The target is a TrkA C-terminal domain-containing protein from Pseudoalteromonas.

Target sequence: MTLHIFDIEIVEYTLSDVSRVSGRSLSHAALPESVVVAMFTRGPSIIPPRGSTKLKPNDHLFVVLKPDNRPFVDLVFTATDKTNHQDSHLAHNELKVKGVTLVGDIFYSYHMQIDAPEEISLEEVINQKLSGEVSKGDIVVIGNVQIRVITMVHTRIVTIGLKYLNNPEKRLLKP

Starting minibinder sequence: SLSDEEFEKFEEIAKENSEEALKRNLDEEEAFEFAMRFVEENGMDDFEDVATYLALFLFLFRRNQ

The two are predicted to dock like this:
């Protein structure tokens, strides 16, 4: 029996001048949990990625992910200011991110609006809404976004799930 | 996240294994399976380690094909 410890894909992205992520650091990309930017090249150089690494046009990224995350990662690395299809995958699927992810970074990468200060983490949002009494599986609803606690270590919220509660397309049909 | 030392270690391993795959005249699919076999045989079970090694292997294999 062959054990497949990882069900993974290697996906390559070349960043364009108009890519929304160009000029941002990896720590602000709001990548899904378990997605790894394994390396990238900049001209002839192989560059080890760091959270503080700022991405630039023409960077060639090697990203390792499970297939379920591919549509989210495509949004992070290929979306431009002209991208207007961000809701189709998010309308039906939960995005899983680290608890330290900032509210503003979620909006920047996925156009998902959470009514909270952009500079605070999703963990902080949950702690404020639940007055610091947080357990695995707890849910906070802000507007049409459900924020779910997936994993914790002690009092820290490590992984958070985000999804829309209502189909955004139905909101465009108001009388 | 990998330290500089860890990344350099995987780069060296990936270089050695990509050179062996080229020496064996493997195509890209065969080379990837060769790289995955190394992962299994060496008990590499950390996702970031495996991801880094495989990406470096694939890049170096393609560049030297």
């Amino acid at each position: 029996m062959t054990l497949h410890i990882f069900d993974i894909e290697i996906v390559e992205y070349t960043l364009s001048d108009v890519s929304r992520v160009s000029g941002r650091s990896l720590s602000h990309a709001a990548l899904p949990e378990s997605v790894v930017v394994a390396m990238f090249t900049r001209g002839p150089s192989i560059i080890p990625p760091r959270g503080s690494t700022k991405l630039k046009p023409n960077d060639h990224l090697f990203v390792v992910l499970k297939p379920d995350n591919r549509p989210f990662v495509d949004l992070v690395f290929t979306a431009t200011d002209k991208t207007n299809h961000q809701d189709s995958h998010l309308a039906h699927n939960e995005l899983k991110v680290k608890g330290v992810t900032l509210v503003g970074d979620i909006f920047y990468s996925y156009h998902m609006q959470i009514d909270a200060p952009e500079e605070i983490s999703l963990e902080e949002v949950i702690n404020q809404k639940l007055s610091g009494e947080v357990s695995k599986g707890d849910i906070v609803v802000i507007g049409n976004v459900q924020i779910r606690v997936i994993t914790m270590v002690h009092t820290r919220i490590v992984t958070i799930g985000l999804k829309y509660l209502n189909n955004p397309e139905k909101r465009l049909l108001k009388p | 996240s990998l330290s500089d030392e860890e990344f350099e270690k995987f780069e060296e391993i990936a270089k050695e294994n990509s050179e062996e795959a080229l020496k064996r005249n493997l195509d890209e699919e065969e080379a990837f399976e060769f790289a995955m076999r190394f992962v299994e045989e060496n008990g590499m079970d950390d996702f970031e380690d495996v991801a880094t090694y495989l990406a470096l292997f694939l890049f170096l294999f393609r560049r030297n094909q």

All structures and outcomes here are computed predictions, and none has been tested by experiment.

## Variant 1: positions 2 and 59

Changing the binder's leucine 2 to arginine and phenylalanine 59 to serine gives a variant predicted to bind more weakly than the starting design. In the binder's third helix, Phe59 lies against target Met39, Thr41, Ile46 and Phe62, whereas serine reaches only Phe62. Position 2, in the N-terminal loop, also loses a backbone hydrogen bond to target Arg50. Binder Arg63 picks up target Pro44 and Ile46, apparently too little to compensate.

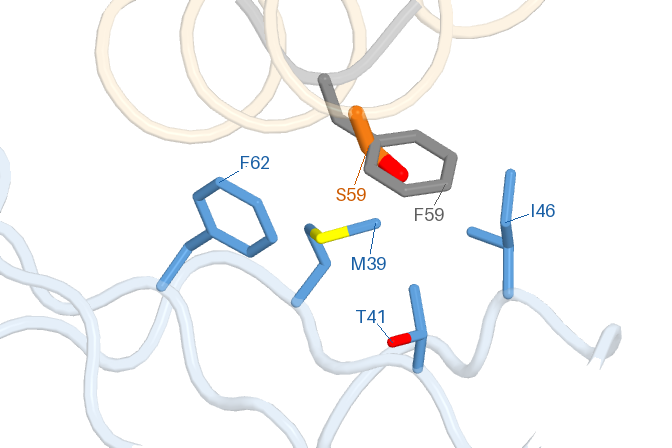
Phenylalanine 59 to serine, with the old side chain gray, the new one orange, and target Met39, Thr41, Ile46 and Phe62 blue. These views use one predicted model apiece and draw its polar contacts as dashes; a bond that most other predictions lack is treated as absent in the text.

## Variant 2: positions 2 and 55

With leucine 2 to histidine and alanine 55 to isoleucine, the binder comes out far behind the start in the prediction. Ala55, in the third helix, sits against target Met39 and Phe62. Isoleucine adds target Ile10 and Ala38, but binder Phe32 loses Ile10, and the loop's hydrogen bond goes again. The branched side chain may be too bulky for such a close approach.

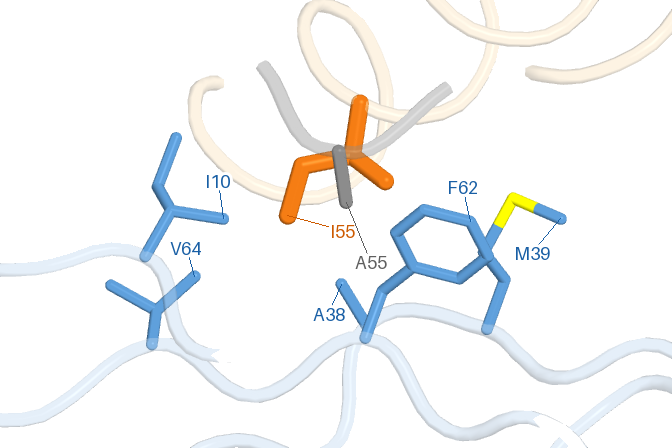
Alanine 55 to isoleucine, among target Ile10, Ala38, Met39, Phe62 and Val64.

## Variant 3: position 51

Alanine 51 to serine is predicted to bind more tightly, and this variant becomes the current lead. Both side chains rest on target Val36 and Val64 from the third helix. Serine adds a hydroxyl while staying small, but no new hydrogen bond to the target appears, so the contacts leave the gain unexplained.

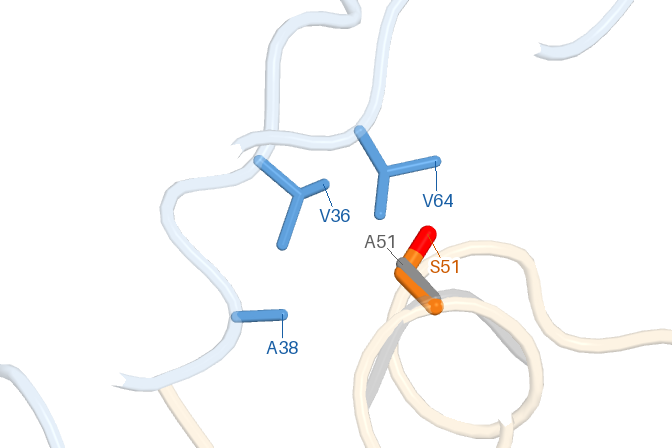
Alanine 51 to serine, beside target Val36, Ala38 and Val64.

## Variant 4: positions 51 and 52

Serine 51 to phenylalanine, together with threonine 52 to valine, makes predicted binding much weaker. The ring keeps target Val64 but trades Val36 for Ile5, Ile8 and Ile10, while binder Val52 settles onto target Ala38. Binder Phe32 loses target Ile10, and binder Phe47 loses target Val36, which suggests that the ring makes room at its neighbours' expense.

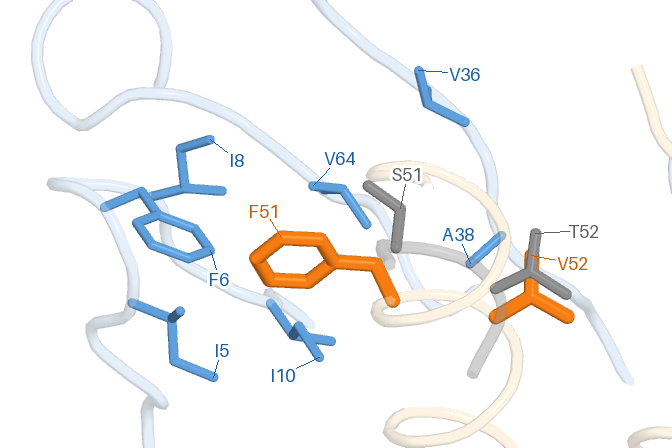
Serine 51 to phenylalanine and threonine 52 to valine, with target Ile5, Ile8, Ile10, Val36, Ala38 and Val64.

## Variant 5: positions 4 and 51

Pairing aspartate 4 to methionine with serine 51 to isoleucine puts the variant far behind in the prediction. It has no reliable placement on the target, so only the old contacts offer clues. Methionine cannot keep the salt bridge from the binder's first helix to target Arg50, and isoleucine may crowd target Val36 and Val64.

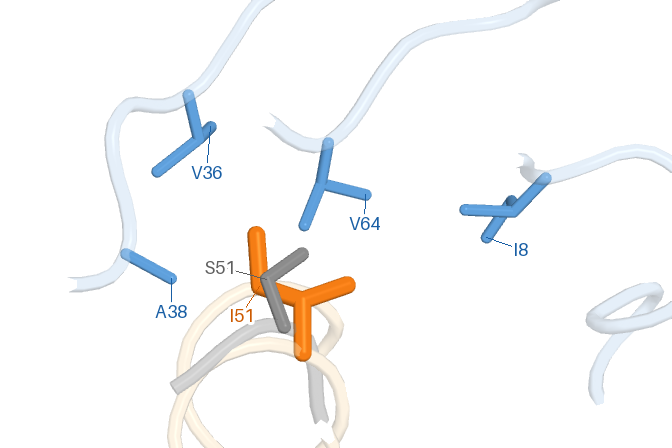
Serine 51 to isoleucine, with target Ile8, Val36, Ala38 and Val64.

## Variant 6: positions 1, 11, 55 and 62

This variant combines serine 1 to methionine, glutamate 11 to tyrosine, alanine 55 to aspartate and arginine 62 to methionine, and is predicted to bind much more weakly. How it would dock is uncertain. Binder Ser1 and Glu11 only graze the target, so the likelier culprits are a carboxylate facing the target's nonpolar Met39 and Phe62, and the loss of binder Arg62's salt bridge to target Glu12.

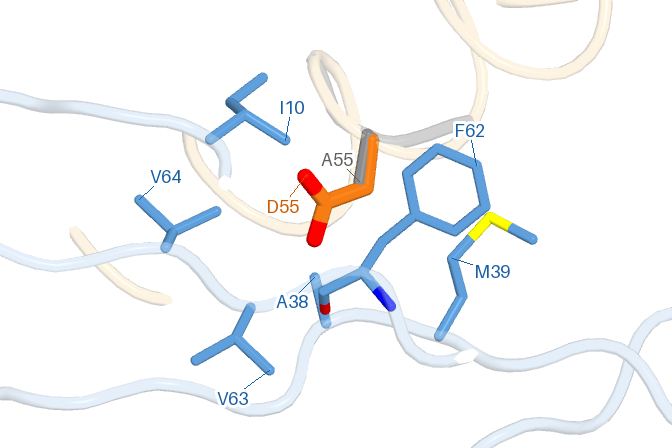
Alanine 55 to aspartate, laid onto the earlier design's pose, with target Ile10, Ala38, Met39 and Phe62.

## Variant 7: position 2

Leucine 2 to glutamine comes out about level in the prediction and is not kept. The backbone hydrogen bond to target Arg50 disappears, while binder Phe32 and Leu54 gain target Leu3, and binder Glu40 gains target Ile5. The bond seems dispensable, or easily offset, which points toward positions 59 and 55 as the trouble in the first two variants.

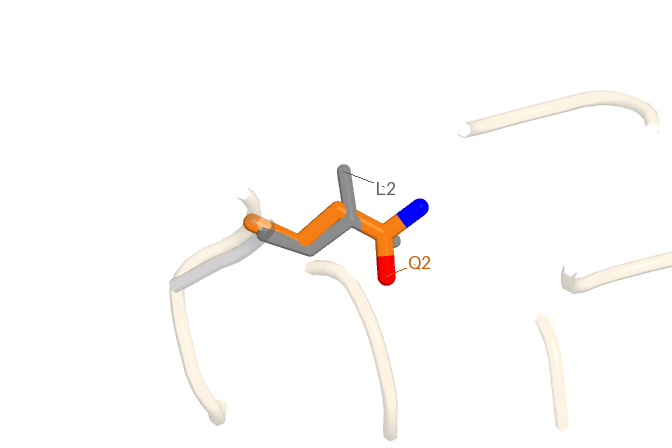
Leucine 2 to glutamine, with no target residue near enough to draw.

## Variant 8: positions 2 and 36

Substituting leucine 2 to valine and methionine 36 to lysine brings the binder out ahead in the prediction, and both carry forward. Val2 only brushes target Arg50, without the hydrogen bond. In the second helix, position 36 moves from target Ile5 to Phe6, whose ring may suit lysine's long aliphatic stem. Either substitution could be responsible for the gain.

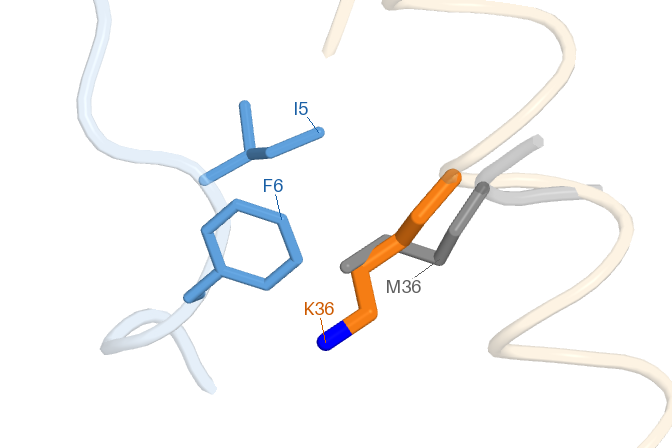
Methionine 36 to lysine, next to target Ile5 and Phe6.

## Variant 9: position 1

Serine 1 to arginine is predicted to bind more weakly than the current lead. At the binder's N-terminus, serine makes only glancing contact with target Pro49 and Arg50. Arginine brings a positive charge close to target Lys98, so repulsion is a plausible cause.

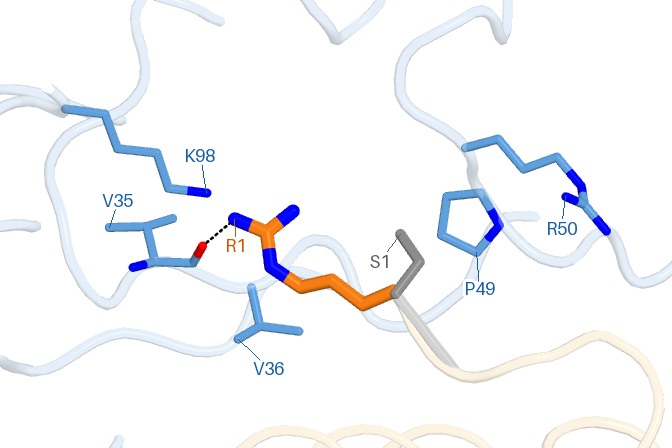
Serine 1 to arginine, with target Pro49, Arg50 and Lys98.

## Variant 10: positions 45, 51, 52 and 59

Aspartate 45 to tyrosine, serine 51 to valine, threonine 52 to arginine and phenylalanine 59 to methionine together leave the binder far behind in the prediction. No trustworthy docked arrangement emerges. Valine again enlarges position 51, arginine puts a long charged chain where threonine skims target Ala38, and methionine removes the ring lying on target Met39 and Phe62. Their effects cannot be separated.

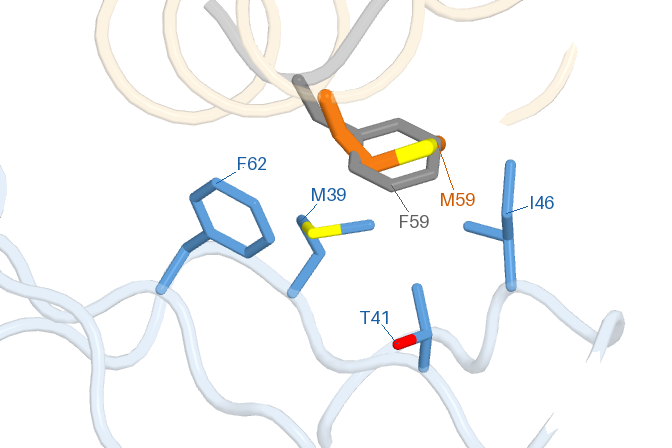
Phenylalanine 59 to methionine, with target Met39, Thr41, Ile46 and Phe62.

## Variant 11: positions 39 and 48

With valine 39 to alanine and glutamate 48 to lysine, predicted binding is weaker. Shortening position 39, in the second helix, removes a faint contact with target Ile5, while position 48 grazes target Val36 with either charge. Binder Phe7 also loses target Ile47, and binder Phe47 loses target Ser34, so the cost may be indirect.

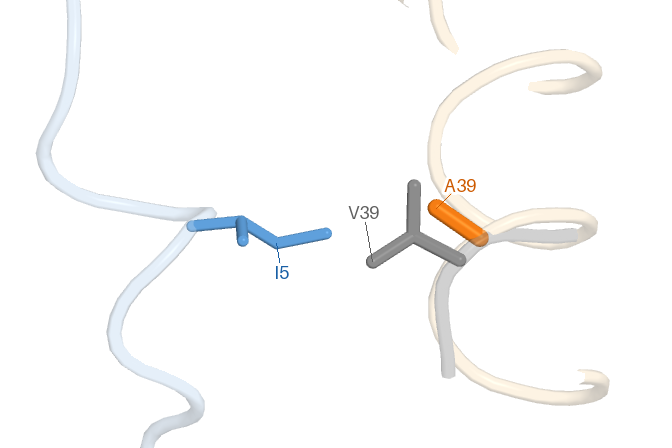
Valine 39 to alanine, near target Ile5.

## Variant 12: positions 11, 14, 45 and 47

Combining glutamate 11 to glutamine, alanine 14 to glycine, aspartate 45 to threonine and phenylalanine 47 to tryptophan gives a variant predicted to bind more tightly. It becomes the current lead.

In the third helix, Trp47 keeps phenylalanine's packing against target Ile8, Val36 and Val64 and adds a hydrogen bond to the backbone of target Ser34. An indole can donate such a bond, which a phenyl ring cannot. Binder Phe32 also gains target Ile8. The other substituted positions touch the target little or not at all, making tryptophan an appealing explanation, but it is not tested alone, and the variant also sheds two negative charges.

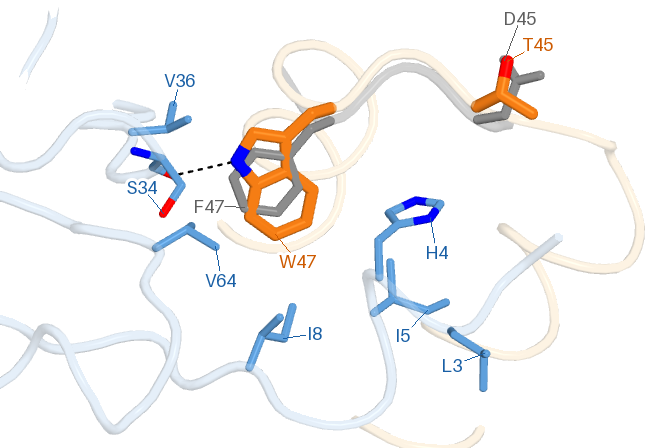
Phenylalanine 47 to tryptophan and aspartate 45 to threonine, with target Ile8, Ser34, Val36 and Val64.

## Variant 13: positions 32 and 55

Phenylalanine 32 to methionine with alanine 55 to glycine comes out ahead in the prediction, and both join the current lead. Met32, in the second helix, keeps target Ile10 but gives up Ile8. Position 55 no longer rests on target Met39 and merely skims Ile10, Ala38 and Phe62. These lighter contacts do not explain the gain, though a flexible methionine and a missing methyl might let the surrounding residues seat better.

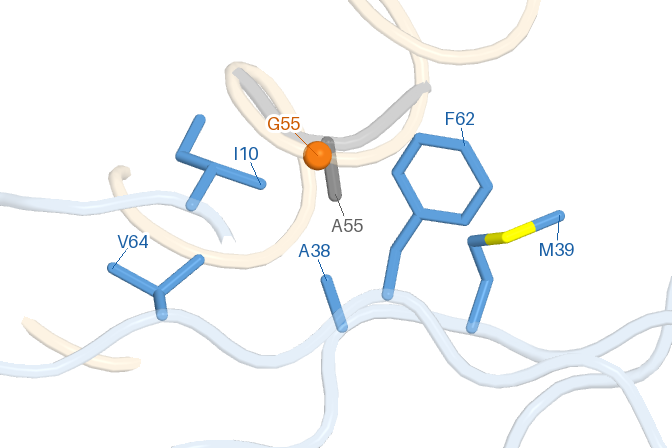
Alanine 55 to glycine, facing target Ile10, Ala38, Met39 and Phe62.

## Variant 14: positions 7 and 36

After phenylalanine 7 to tyrosine and lysine 36 to glutamine, the binder is predicted to bind far more weakly. Phe7, in the first helix, nestles among target Met39, Ile46, Ile47 and Pro48. Tyrosine instead touches target Pro49 and hydrogen bonds to the Ala38 backbone, while binder Gln36 meets target Phe6.

The whole binder shifts. Its Met32 leaves target Ile10, its Trp47 loses the bond to target Ser34, and its Val2 loses the bond to target Arg50, which is present again in the current lead. Perhaps the nonpolar site cannot accommodate the added hydroxyl.

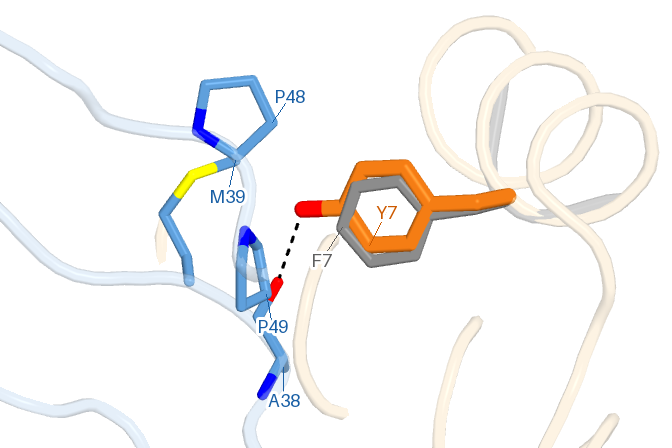
Phenylalanine 7 to tyrosine, with the old binder laid onto the new pose, beside target Ala38, Met39, Pro48 and Pro49.

## Variant 15: positions 2 and 7

The variant carrying valine 2 to isoleucine and phenylalanine 7 to arginine falls far behind in the prediction. Arg7 abandons the phenylalanine site for target Pro49 and the backbone of Val37 and Ala38, and binder Ile2 makes no lasting contact. The binder moves again, separating its Trp47 from target Ser34 and Val64. As with tyrosine, new hydrogen bonds seem a poor exchange for the ring's packing.

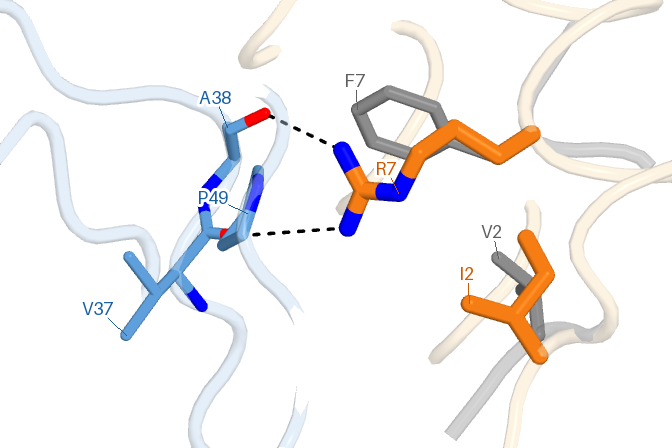
Phenylalanine 7 to arginine and valine 2 to isoleucine, with the old binder laid onto the new pose, near target Val37, Ala38 and Pro49.

## Variant 16: position 29

Glutamate 29 to threonine leaves predicted binding essentially unchanged, and the current lead stands. Neither side chain at this second-helix position engages the target consistently, which probably explains why removing the charge matters so little.

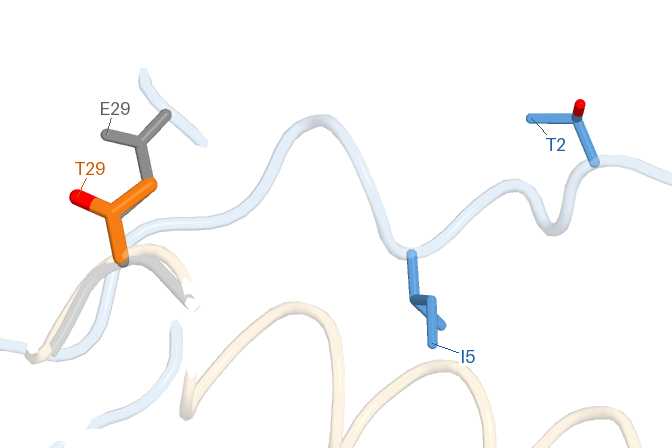
Glutamate 29 to threonine, with target Thr2 and Ile5.

## Variant 17: position 56

Leucine 56 to tryptophan is predicted to bind much more weakly. Leu56 rests on target Met39 from the third helix. Tryptophan keeps that contact and adds target Ile46, and binder Lys36 gains a hydrogen bond to the backbone of target Ile8. None of this accounts for the drop, although the indole might crowd a patch already occupied by binder Phe7 and Phe59.

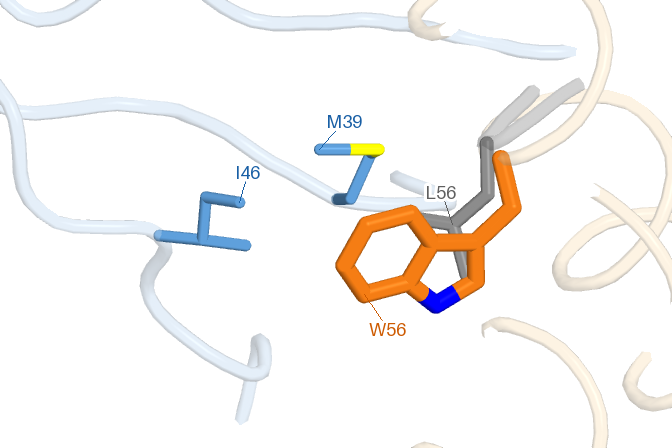
Leucine 56 to tryptophan, against target Met39 and Ile46.

## Variant 18: positions 29 and 56

Changing glutamate 29 to glutamine and leucine 56 to glutamate puts the binder far behind in the prediction. Position 29 stays out of contact, while Glu56 still lies on target Met39. Binder Phe7 swaps target Ile47 for Pro49, and binder Lys36 and Glu40 gain target Ile8 and Ile5, respectively. The likely cost is stripping water from a carboxylate to set it against a nonpolar methionine.

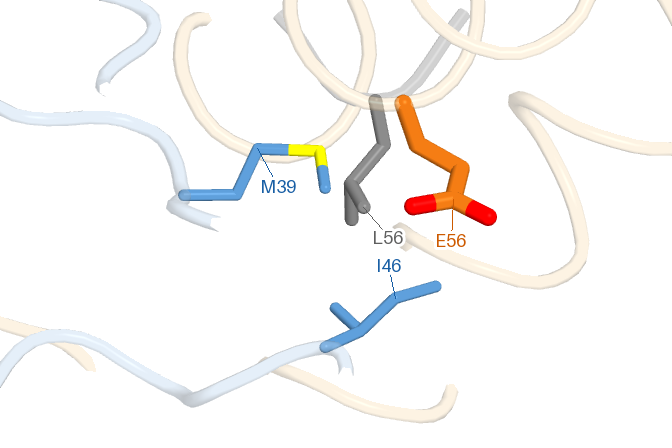
Leucine 56 to glutamate, beside target Met39 and Ile46.

## Variant 19: positions 7, 40, 52 and 56

With phenylalanine 7 to isoleucine, glutamate 40 to leucine, threonine 52 to tyrosine and leucine 56 to asparagine, the variant is predicted to bind far more weakly. The binder shifts, leaving its Ile7 scarcely in reach of target Pro49 and Arg50. Binder Tyr52 and Asn56 hydrogen bond to the backbone of target Ala38, and binder Leu40 meets target Phe6. Those gains probably cannot offset the departure of positions 7 and 56 from target Met39, along with lost interactions at target Ile10, Ser34 and Arg50.

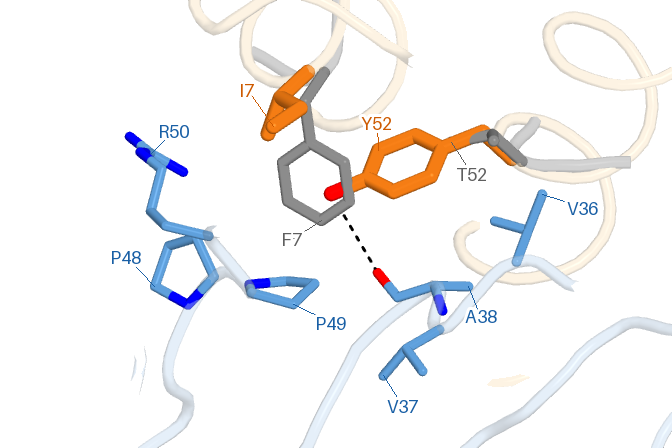
Phenylalanine 7 to isoleucine and threonine 52 to tyrosine, with the old binder laid onto the new pose, near target Val36, Ala38, Pro49 and Arg50.

## The resulting design

The best design overall is variant 13, which also carries the substitutions of variants 3, 8 and 12. It is predicted to bind much more tightly than the start, with a confidently modelled interface.

Final sequence: SVSDEEFEKFQEIGKENSEEALKRNLDEEEAMEFAKRFVEENGMTDWEDVSTYLGLFLFLFRRNQ

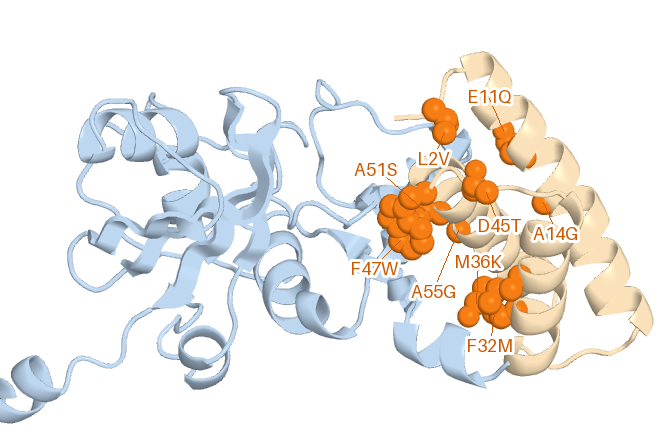
The whole final complex, with the target pale blue, the binder pale orange and the side chains that differ from the start as orange spheres.

## What this target wants from a binder

The predictions favor a close, mostly nonpolar fit against the target's strands. Around target Met39 and Ile46, that means phenylalanine at binder positions 7 and 59 and leucine at 56. Every variant that changes one of them falls behind, though only position 56 is tested alone. Binder Met32 and Leu58 cover target Ile10, while Trp47 supplies both a broad ring against target Ile8, Val36 and Val64 and a hydrogen bond to the Ser34 backbone.

Between these larger residues, the predictions favor very small ones: serine at binder position 51 and glycine or alanine at 55. Charge fits where it has a partner, as with binder Asp4 at target Arg50 and binder Arg62 at target Glu12, although neither salt bridge is tested in isolation.

The computed outcomes argue against added bulk at binder positions 51, 55 and 56, carboxylates at 55 and 56, polar groups at 7, and a positive side chain near target Lys98. Extra contacts alone are a poor guide, since several variants gain them and are still predicted to bind much more weakly.